# Substitutions in a minibinder against a Faecalibacterium twin-arginine translocation signal domain-containing protein

Target sequence: MEQTFSRRGFLKGAAAAALAVSAMGLTGCAGEDSPTTAVVLGDYKVDVDVRKSTRRSDTRNNKTTGILLPVVYITNQTGSVMELKLTASVFKAAASDGTELKFDSALQPLTLVQKVPASVTPSFSTTDEEVFQKLSSGELSLKLSITLSGQTAVYTMNFGDLTQTVEKI

Starting binder sequence: QSFFYKLFNSYKYQAEYARERVREGEFSKEEAREKLQLLIYYFRKYAREHGYARQARAKVRFLRRRYLDRLQ

Backbone model:
């Protein structure tokens, strides 16, 4: 029914993403032996997996685009099936130095059956080759914001040491 | 093709998870059957709406055979 929203028109220009920088990796401090970074956002539970996430580069016309492919899990916590559209309003990303990344994923409808995590891989890009190299080496972390039900989780994902933390805003 | 591949893989992941929960005793077979039927129904619906009805037929058969039929 709501799948009719899969038509183009949702991806008009990137809105500025305000990425909250967390001074605290509470998940790492409070639950080191409980390594989950799962966060409840209203009717959803979200998590990420930096170890399953990938990166690639694409060079065309002597220009290199760095592409980051974080793995995200979204679980419907309710007792009923729901539909979710994965748009730029849900996913925003930046490097930890504040450099914004462009959300490149096409509109993707997702059915979430109750209590089953869905795995999705939003795509983010930058033409700043230095930033991409620093994200890859771990000098910079990827800050991934997931907004659902008016609530936001910000994941800090480091591709150098394969660590991840989360802060709920 | 990227859209169709991403669509299929997200539904396959959910189907695999549900099957593993049955193996571990966290879902009943009846509960998993309901979830799998919903997944297959919506996958086919969205694939058709985006012009992939033909490709969806093969993937629907795969999802049914691998996950739904094997719950018996």
């Amino acid at each position: 029914m709501e799948q009719t929203f899969s038509r183009r028109g949702f991806l008009k220009g990137a809105a500025a993403a305000a990425l909250a920088v967390s001074a605290m990796g509470l998940t790492g401090c409070a639950g080191e032996d409980s390594p989950t970074t799962a966060v409840v956002l209203g009717d959803y539970k979200v998590d990420v997996d930096v170890r399953k996430s990938t990166r690639r580069s694409d060079t065309r016309n002597n220009k290199t685009t760095g592409i980051l492919l974080p793995v995200v899990y979204i679980t419907n916590q309710t007792g009923s099936v729901m539909e979710l559209k994965l748009t730029a309003s849900v996913f925003k990303a930046a490097a930890s130095d504040g450099t914004e990344l462009k959300f490149d994923s096409a509109l993707q409808p997702l059915t979430l059956v109750q209590k089953v995590p869905a795995s999705v891989t939003p795509s983010f890009s930058t033409t700043d080759e230095e930033v991409f190299q620093k994200l890859s080496s771990g000098e910079l972390s990827l800050k991934l914001s997931i907004t659902l039900s008016g609530q936001t989780a910000v994941y800090t994902m480091n591709f150098g040491d394969l660590t991840q933390t989360v802060e709920k805003i | 093709q990227s859209f169709f591949y991403k669509l299929f893989n997200s539904y396959k992941y959910q189907a695999e998870y549900a099957r593993e929960r049955v193996r571990e005793g966290e879902f009943s077979k009846e509960e998993a059957r309901e979830k799998l039927q919903l997944l297959i129904y919506y996958f086919r619906k969205y694939a058709r709406e985006h012009g992939y009805a033909r490709q969806a037929r093969a993937k629907v058969r795969f999802l049914r055979r691998r996950y739904l039929d094997r719950l018996q």

The target was a twin-arginine translocation signal domain-containing protein from Faecalibacterium. The site centered on its strand and loop residues from Pro109 to Ser119, together with Val81, a surface offering small nonpolar side chains, hydroxyls and exposed backbone.

The 72-residue binder met it mainly with two helices. On helix 1, Gln14 hydrogen-bonded to the backbone of target Thr111 and Val113, and Tyr17 lay against target Val116 and Pro117. On helix 2, Lys35, Leu38 and Leu39 gathered around target Val113, while Tyr42 covered target Val81 and Thr111.

All structures and binding effects here were predicted by computation, not measured. Each mutant was made from the best design so far and compared with it.

## Ser10→Gln and Gln14→Tyr

With Ser10→Gln and Gln14→Tyr, the binder was predicted to bind much less strongly. Ser10 had only grazed the target, whereas Gln14 had bonded to its backbone and rested against its Val116 and Ala118. The mutant could not be placed reliably. A bulky ring may fit poorly so close to the target backbone, but the two effects were not separated. Neither substitution was kept.

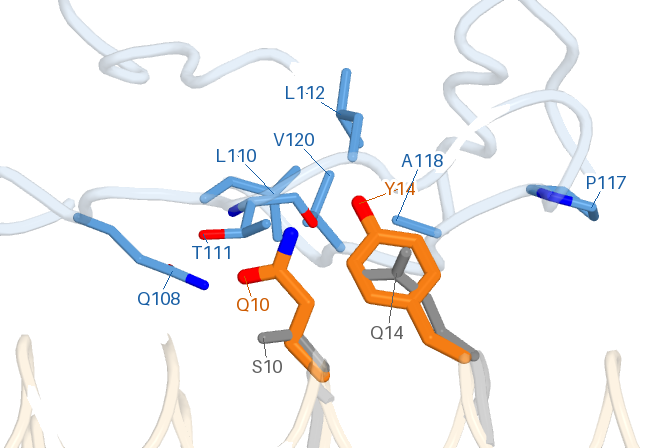
Ser10→Gln and Gln14→Tyr on the earlier pose near target Leu110, Thr111 and Ala118, with old side chains gray, new ones orange and target residues blue. Only one of the repeated predictions is pictured each time, with dashes for its possible hydrogen bonds; the text follows the consensus of the predictions, so the two can differ.

## Tyr17→Phe and Lys35→Ser

Here Tyr17→Phe and Lys35→Ser were examined, and predicted binding was greatly diminished. Binder Lys35 had lain across target Val113 and Val116 and hydrogen-bonded to the target's Gln114 backbone. Serine is probably too short for either role, while phenylalanine retains the ring of Tyr17 but lacks its hydroxyl. No dependable pose emerged, and the pair was dropped.

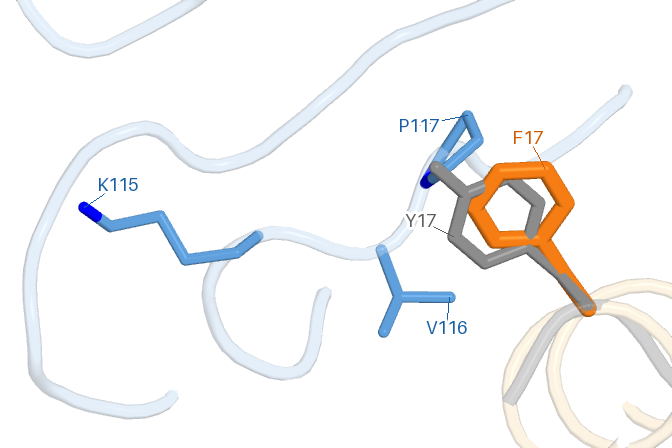
Tyr17→Phe on the earlier pose, beside target Lys115, Val116 and Pro117.

## Leu39→Ile

Leu39→Ile was likely a setback for predicted affinity. The leucine had rested against target Val113, and the mutant's placement was uncertain. Isoleucine is similarly hydrophobic but branches nearer the backbone, which suggests that shape mattered at this contact. Leucine stayed.

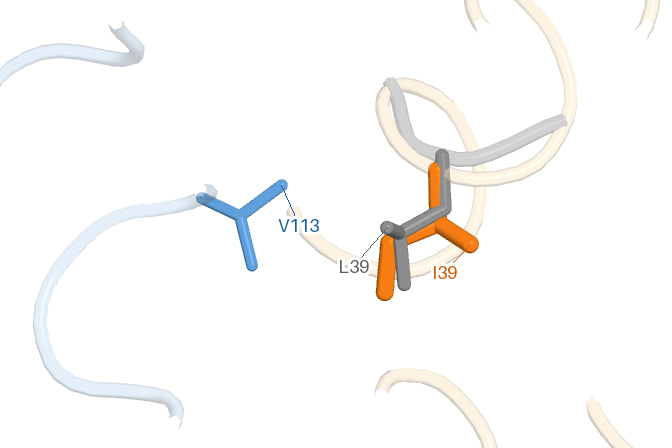
Leu39→Ile on the earlier pose, beside target Val113.

## Leu39→Lys

Leu39→Lys was computed to be strongly affinity-reducing. The leucine's contact with target Val113 gave way to no well-defined complex. A flexible, charged side chain probably matched the valine even less well than isoleucine had, and it was not retained.

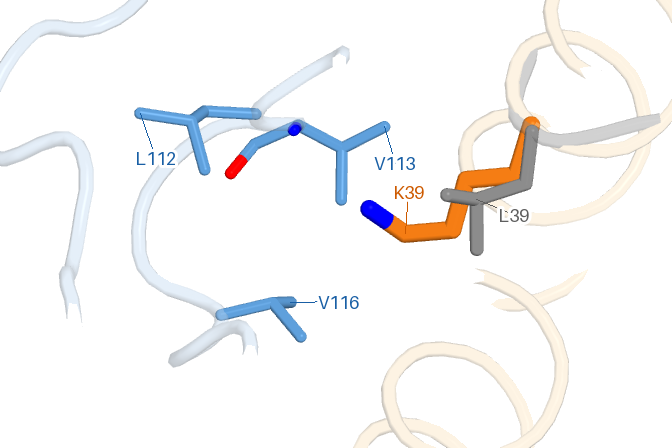
Leu39→Lys on the earlier pose, near target Leu112, Val113 and Val116.

## Tyr13→Glu

The Tyr13→Glu mutant gained a great deal of predicted affinity. On helix 1, the tyrosine had lain against target Tyr73, Pro117, Ala118 and Ser119. Glutamate instead hydrogen-bonded to Ser119, and the binder adopted a different pose. Exchanging the large ring for a smaller hydrogen-bond acceptor may have let the helix seat better along the strand. This became the best design so far.

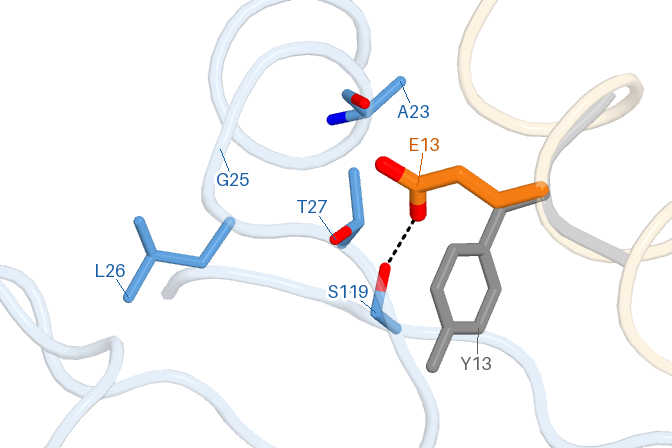
Tyr13→Glu with the old binder laid onto the new pose, near target Leu26, Thr27 and Ser119.

## Asn9→Glu

In the Asn9→Glu mutant, the modelled interaction was roughly preserved. The pose shifted, but neither side chain at this helix 1 position touched the target consistently, so the new charge apparently had no partner. Asn9 remained.

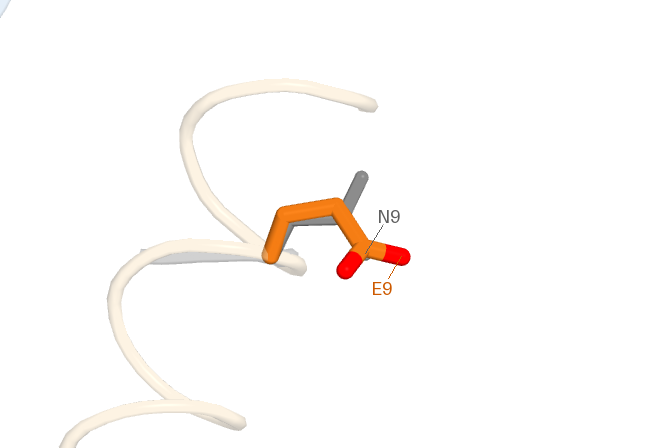
Asn9→Glu with the old binder laid onto the new pose and no target residue close enough to draw.

## Gln14→Asp and His50→Asn

Given Gln14→Asp and His50→Asn, the binder was expected to bind far less strongly. Gln14 had been nestled against target Val116 and Ala118, while His50 on helix 2 only brushed target Gln108. The mutant had no trustworthy pose. A short acid beside nonpolar groups and backbone carbonyls is a plausible cause, though it was not tested alone. Both substitutions were discarded.

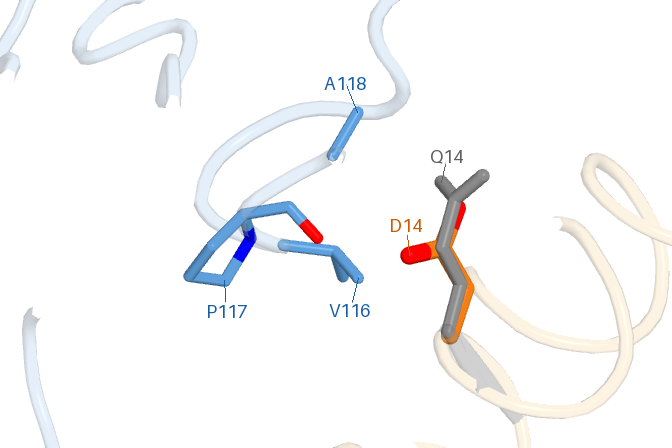
Gln14→Asp on the earlier pose, beside target Val116, Pro117 and Ala118.

## Tyr17→Phe and Tyr42→Glu

When Tyr17→Phe was examined with Tyr42→Glu, computed binding was sharply diminished. Binder Tyr17 had covered target Val116 and Pro117, and binder Tyr42 had covered target Val81 and Thr111. The new contacts could not be assigned with confidence. Replacing a ring with a charge beside Val81 seems the harsher change, but Tyr17→Phe was never isolated and cannot be assumed harmless. Both tyrosines stayed.

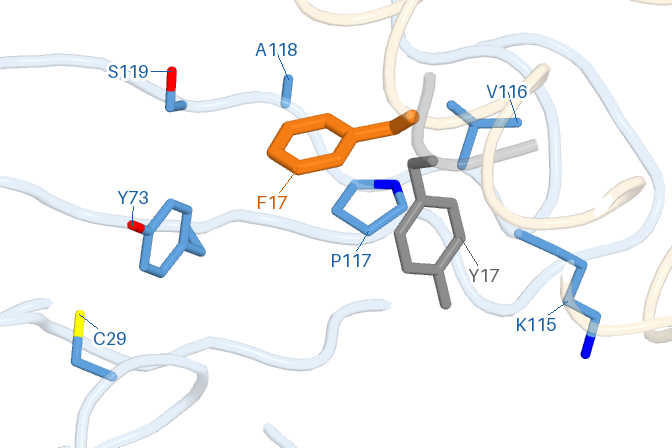
Tyr17→Phe among target residues including Tyr73, Val116 and Pro117.

## Lys6→Gln

Lys6→Gln was likely a wash for predicted binding. The lysine on helix 1 had just grazed target Leu19, and glutamine made no lasting contact in the shifted pose. That marginal contact seemingly contributed little. The substitution was not carried forward.

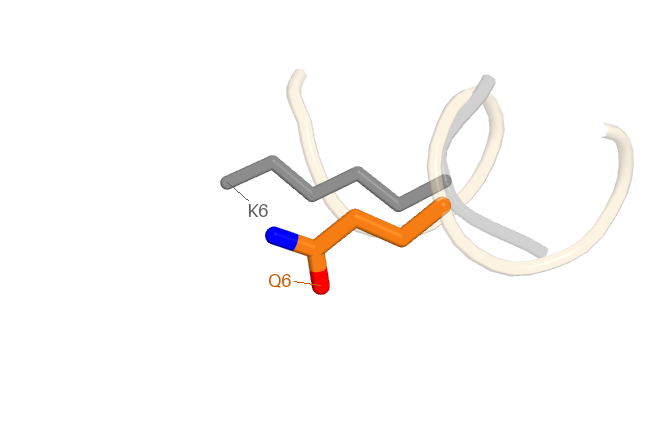
Lys6→Gln with the old binder laid onto the new pose and no target residue in drawing range.

## Gln14→Arg

Gln14→Arg was predicted to be affinity-enhancing. In the best design so far, Gln14 touched target Val116 and Ala118 but no longer made its starting hydrogen bonds. With a shift in pose, arginine kept that packing and bonded to the backbone of target Thr111. Its long chain probably let it lie along the nonpolar residues while reaching a carbonyl. Arg14 was carried forward with Glu13.

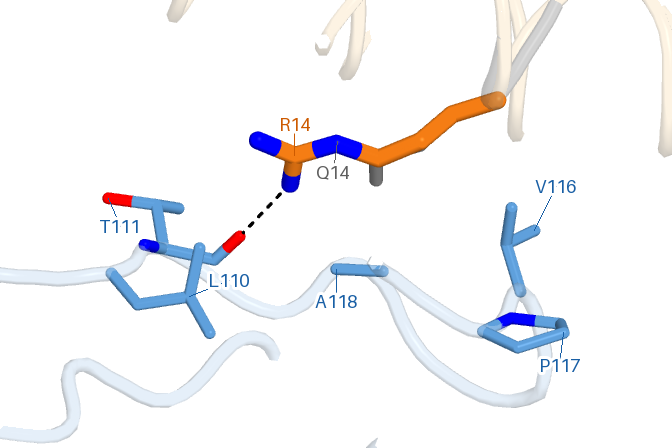
Gln14→Arg with the old binder laid onto the new pose, near target Thr111, Val116 and Ala118.

## Tyr42→Asp

The Tyr42→Asp mutant lost much of its predicted affinity. The ring had spanned target Val81 and Thr111, and no reliable pose was found without it. Aspartate offers little nonpolar surface and is costly to bury, an explanation that also fits the earlier mutant with glutamate here. Tyr42 was retained.

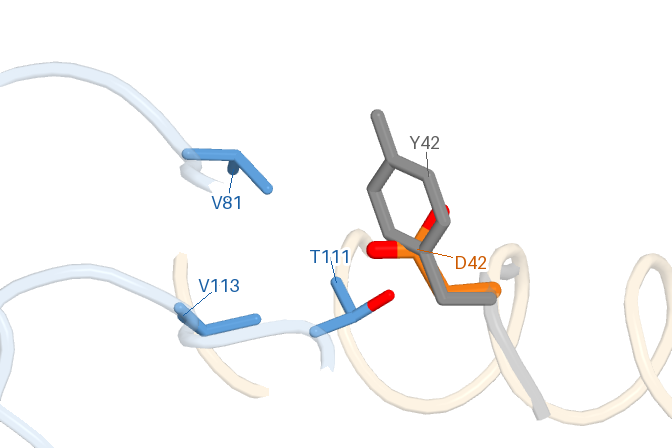
Tyr42→Asp on the earlier pose, beside target Val81, Thr111 and Val113.

## Lys6→Ser and Tyr11→Ala

In the mutant with Lys6→Ser and Tyr11→Ala, the modelled interaction was severely weakened. Lys6 had by then no stable target contact, and Tyr11 only skimmed target Thr111, so the contacts did not explain the loss or the mutant's uncertain placement. Tyr11 might have supported helix 1 within the binder's own fold. Neither substitution was kept.

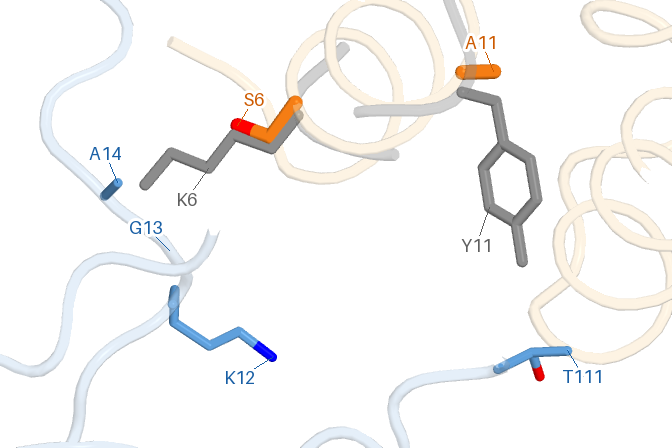
Lys6→Ser and Tyr11→Ala on the earlier pose, near target Lys12, Gly13, Ala14 and Thr111.

## Arg14→Asn and Leu38→Gln

With Arg14→Asn and Leu38→Gln, the binder was predicted to hold the target much less strongly. Arg14 had reached the backbone of target Thr111, and Leu38 had sat against target Val81 and Val113. No convincing pose remained. Asparagine may have been too short, glutamine too polar for the valines, or both. The pair was set aside.

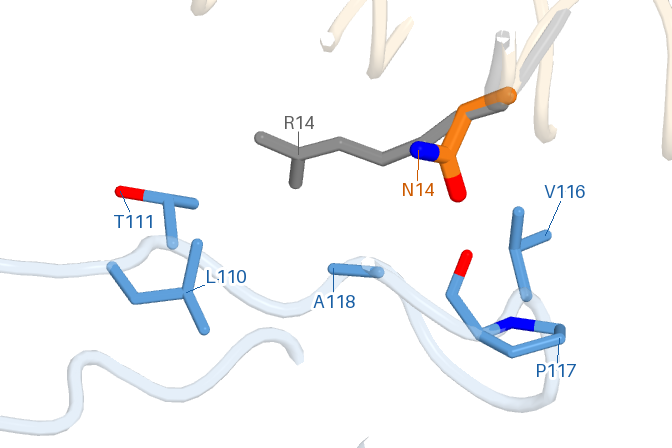
Arg14→Asn on the earlier pose, near target Thr111, Val116 and Ala118.

## Leu38→Tyr

Here Leu38→Tyr was examined, and predicted binding was greatly diminished by it. Tyrosine still touched target Val81 and Val113, but the pose shifted and binder Glu13 lost its hydrogen bond to target Ser119. The larger ring on helix 2 may have preserved local packing at the cost of displacing helix 1. Leu38 stayed.

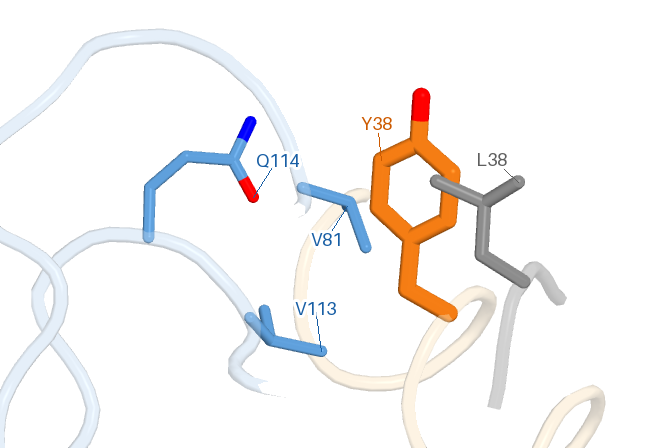
Leu38→Tyr beside target Val81, Val113 and Gln114.

## Arg21→Met

Arg21→Met was likely an improvement in predicted affinity. Arginine at this helix 1 position had made no persistent contact, and methionine only brushed target Met24. However, the pose shifted and binder Tyr17 gained packing against target Leu19, so the benefit of an uncharged side chain here may have been indirect. Met21 joined the best design so far.

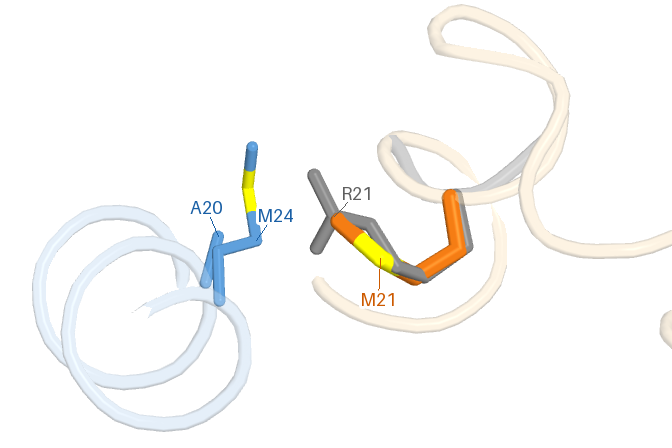
Arg21→Met with the old binder laid onto the new pose, near target Ala20 and Met24.

## Glu13→Tyr

Glu13→Tyr, a return to the starting residue, was computed to be strongly affinity-reducing. The hydrogen bond to target Ser119 gave way to packing against target Val21. As the pose shifted, binder Lys6 met target Leu11, but binder Phe3 left target Gln108 and binder Tyr17 left target Leu19. This supported the inference that Glu13 helped to position the helix, and glutamate was kept.

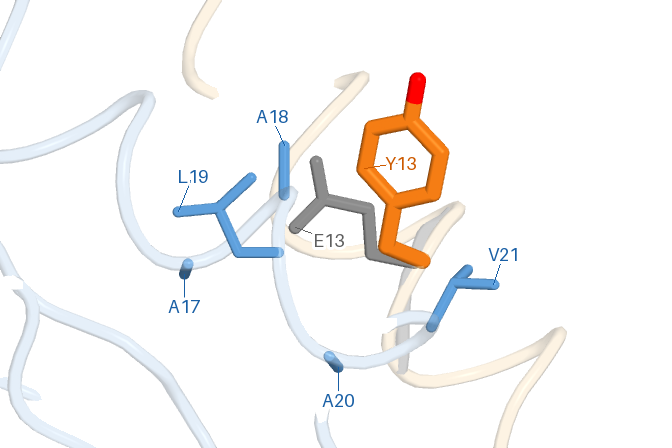
Glu13→Tyr with the old binder laid onto the new pose, beside target Ala17 through Val21.

## Ala18→Val and Tyr46→Glu

The mutant with Ala18→Val and Tyr46→Glu gained predicted affinity. On helix 1, alanine had made no consistent contact, whereas the larger valine reached target Val116. On helix 2, glutamate gave up the tyrosine's packing against target Thr111 but still hydrogen-bonded to it. The pose also shifted. Added nonpolar contact could explain the gain, but neither substitution was tested alone. Both were carried forward.

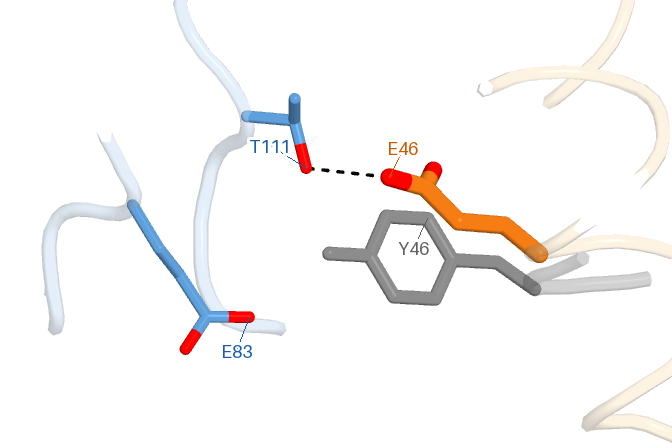
Tyr46→Glu beside target Glu83 and Thr111.

## The resulting design

Best design overall: QSFFYKLFNSYKERAEYVREMVREGEFSKEEAREKLQLLIYYFRKEAREHGYARQARAKVRFLRRRYLDRLQ

This design carried Tyr13→Glu, Gln14→Arg, Ala18→Val, Arg21→Met and Tyr46→Glu. It was predicted to bind far better than the starting binder, and its interface was modelled with confidence.

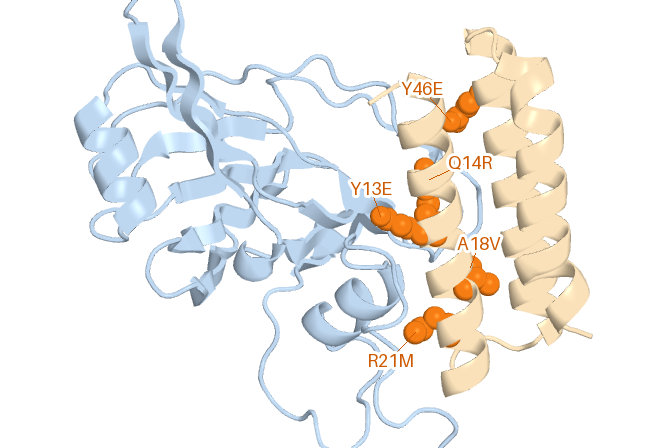
The whole final complex, with the target pale blue, the binder pale orange and side chains that differ from the start as orange spheres.

## What this target wants from a binder

The predictions favored close nonpolar packing around target Val81, Val113 and Val116. On the binder's helix 2, this meant leucines at 38 and 39, an aromatic ring at 42, and the long chain of Lys35, which also bonded to the target's Gln114 backbone. On helix 1, Tyr17 and Val18 covered target Val116. Support for Tyr17, Val18 and Lys35 came only from contacts and paired substitutions.

Around that patch, the predictions favored polar side chains able to reach the target's strands: binder Glu13 for target Ser119 and binder Arg14 for the target's Thr111 backbone. Glutamate at binder position 46 was compatible with hydrogen bonding to Thr111, and methionine was preferred to arginine at peripheral position 21. Binder positions 6 and 9 tolerated the polar substitutions made there singly.

The predictions argued against tyrosine at binder positions 13 and 38, isoleucine or lysine at 39, and an acid at 42. Less directly, they discouraged tyrosine or short polar residues at 14, serine at 35, and removing the ring of Tyr11. Overall, they favored well-fitted nonpolar surfaces against the target's valines, with charged groups placed where they could reach a hydrogen-bond partner.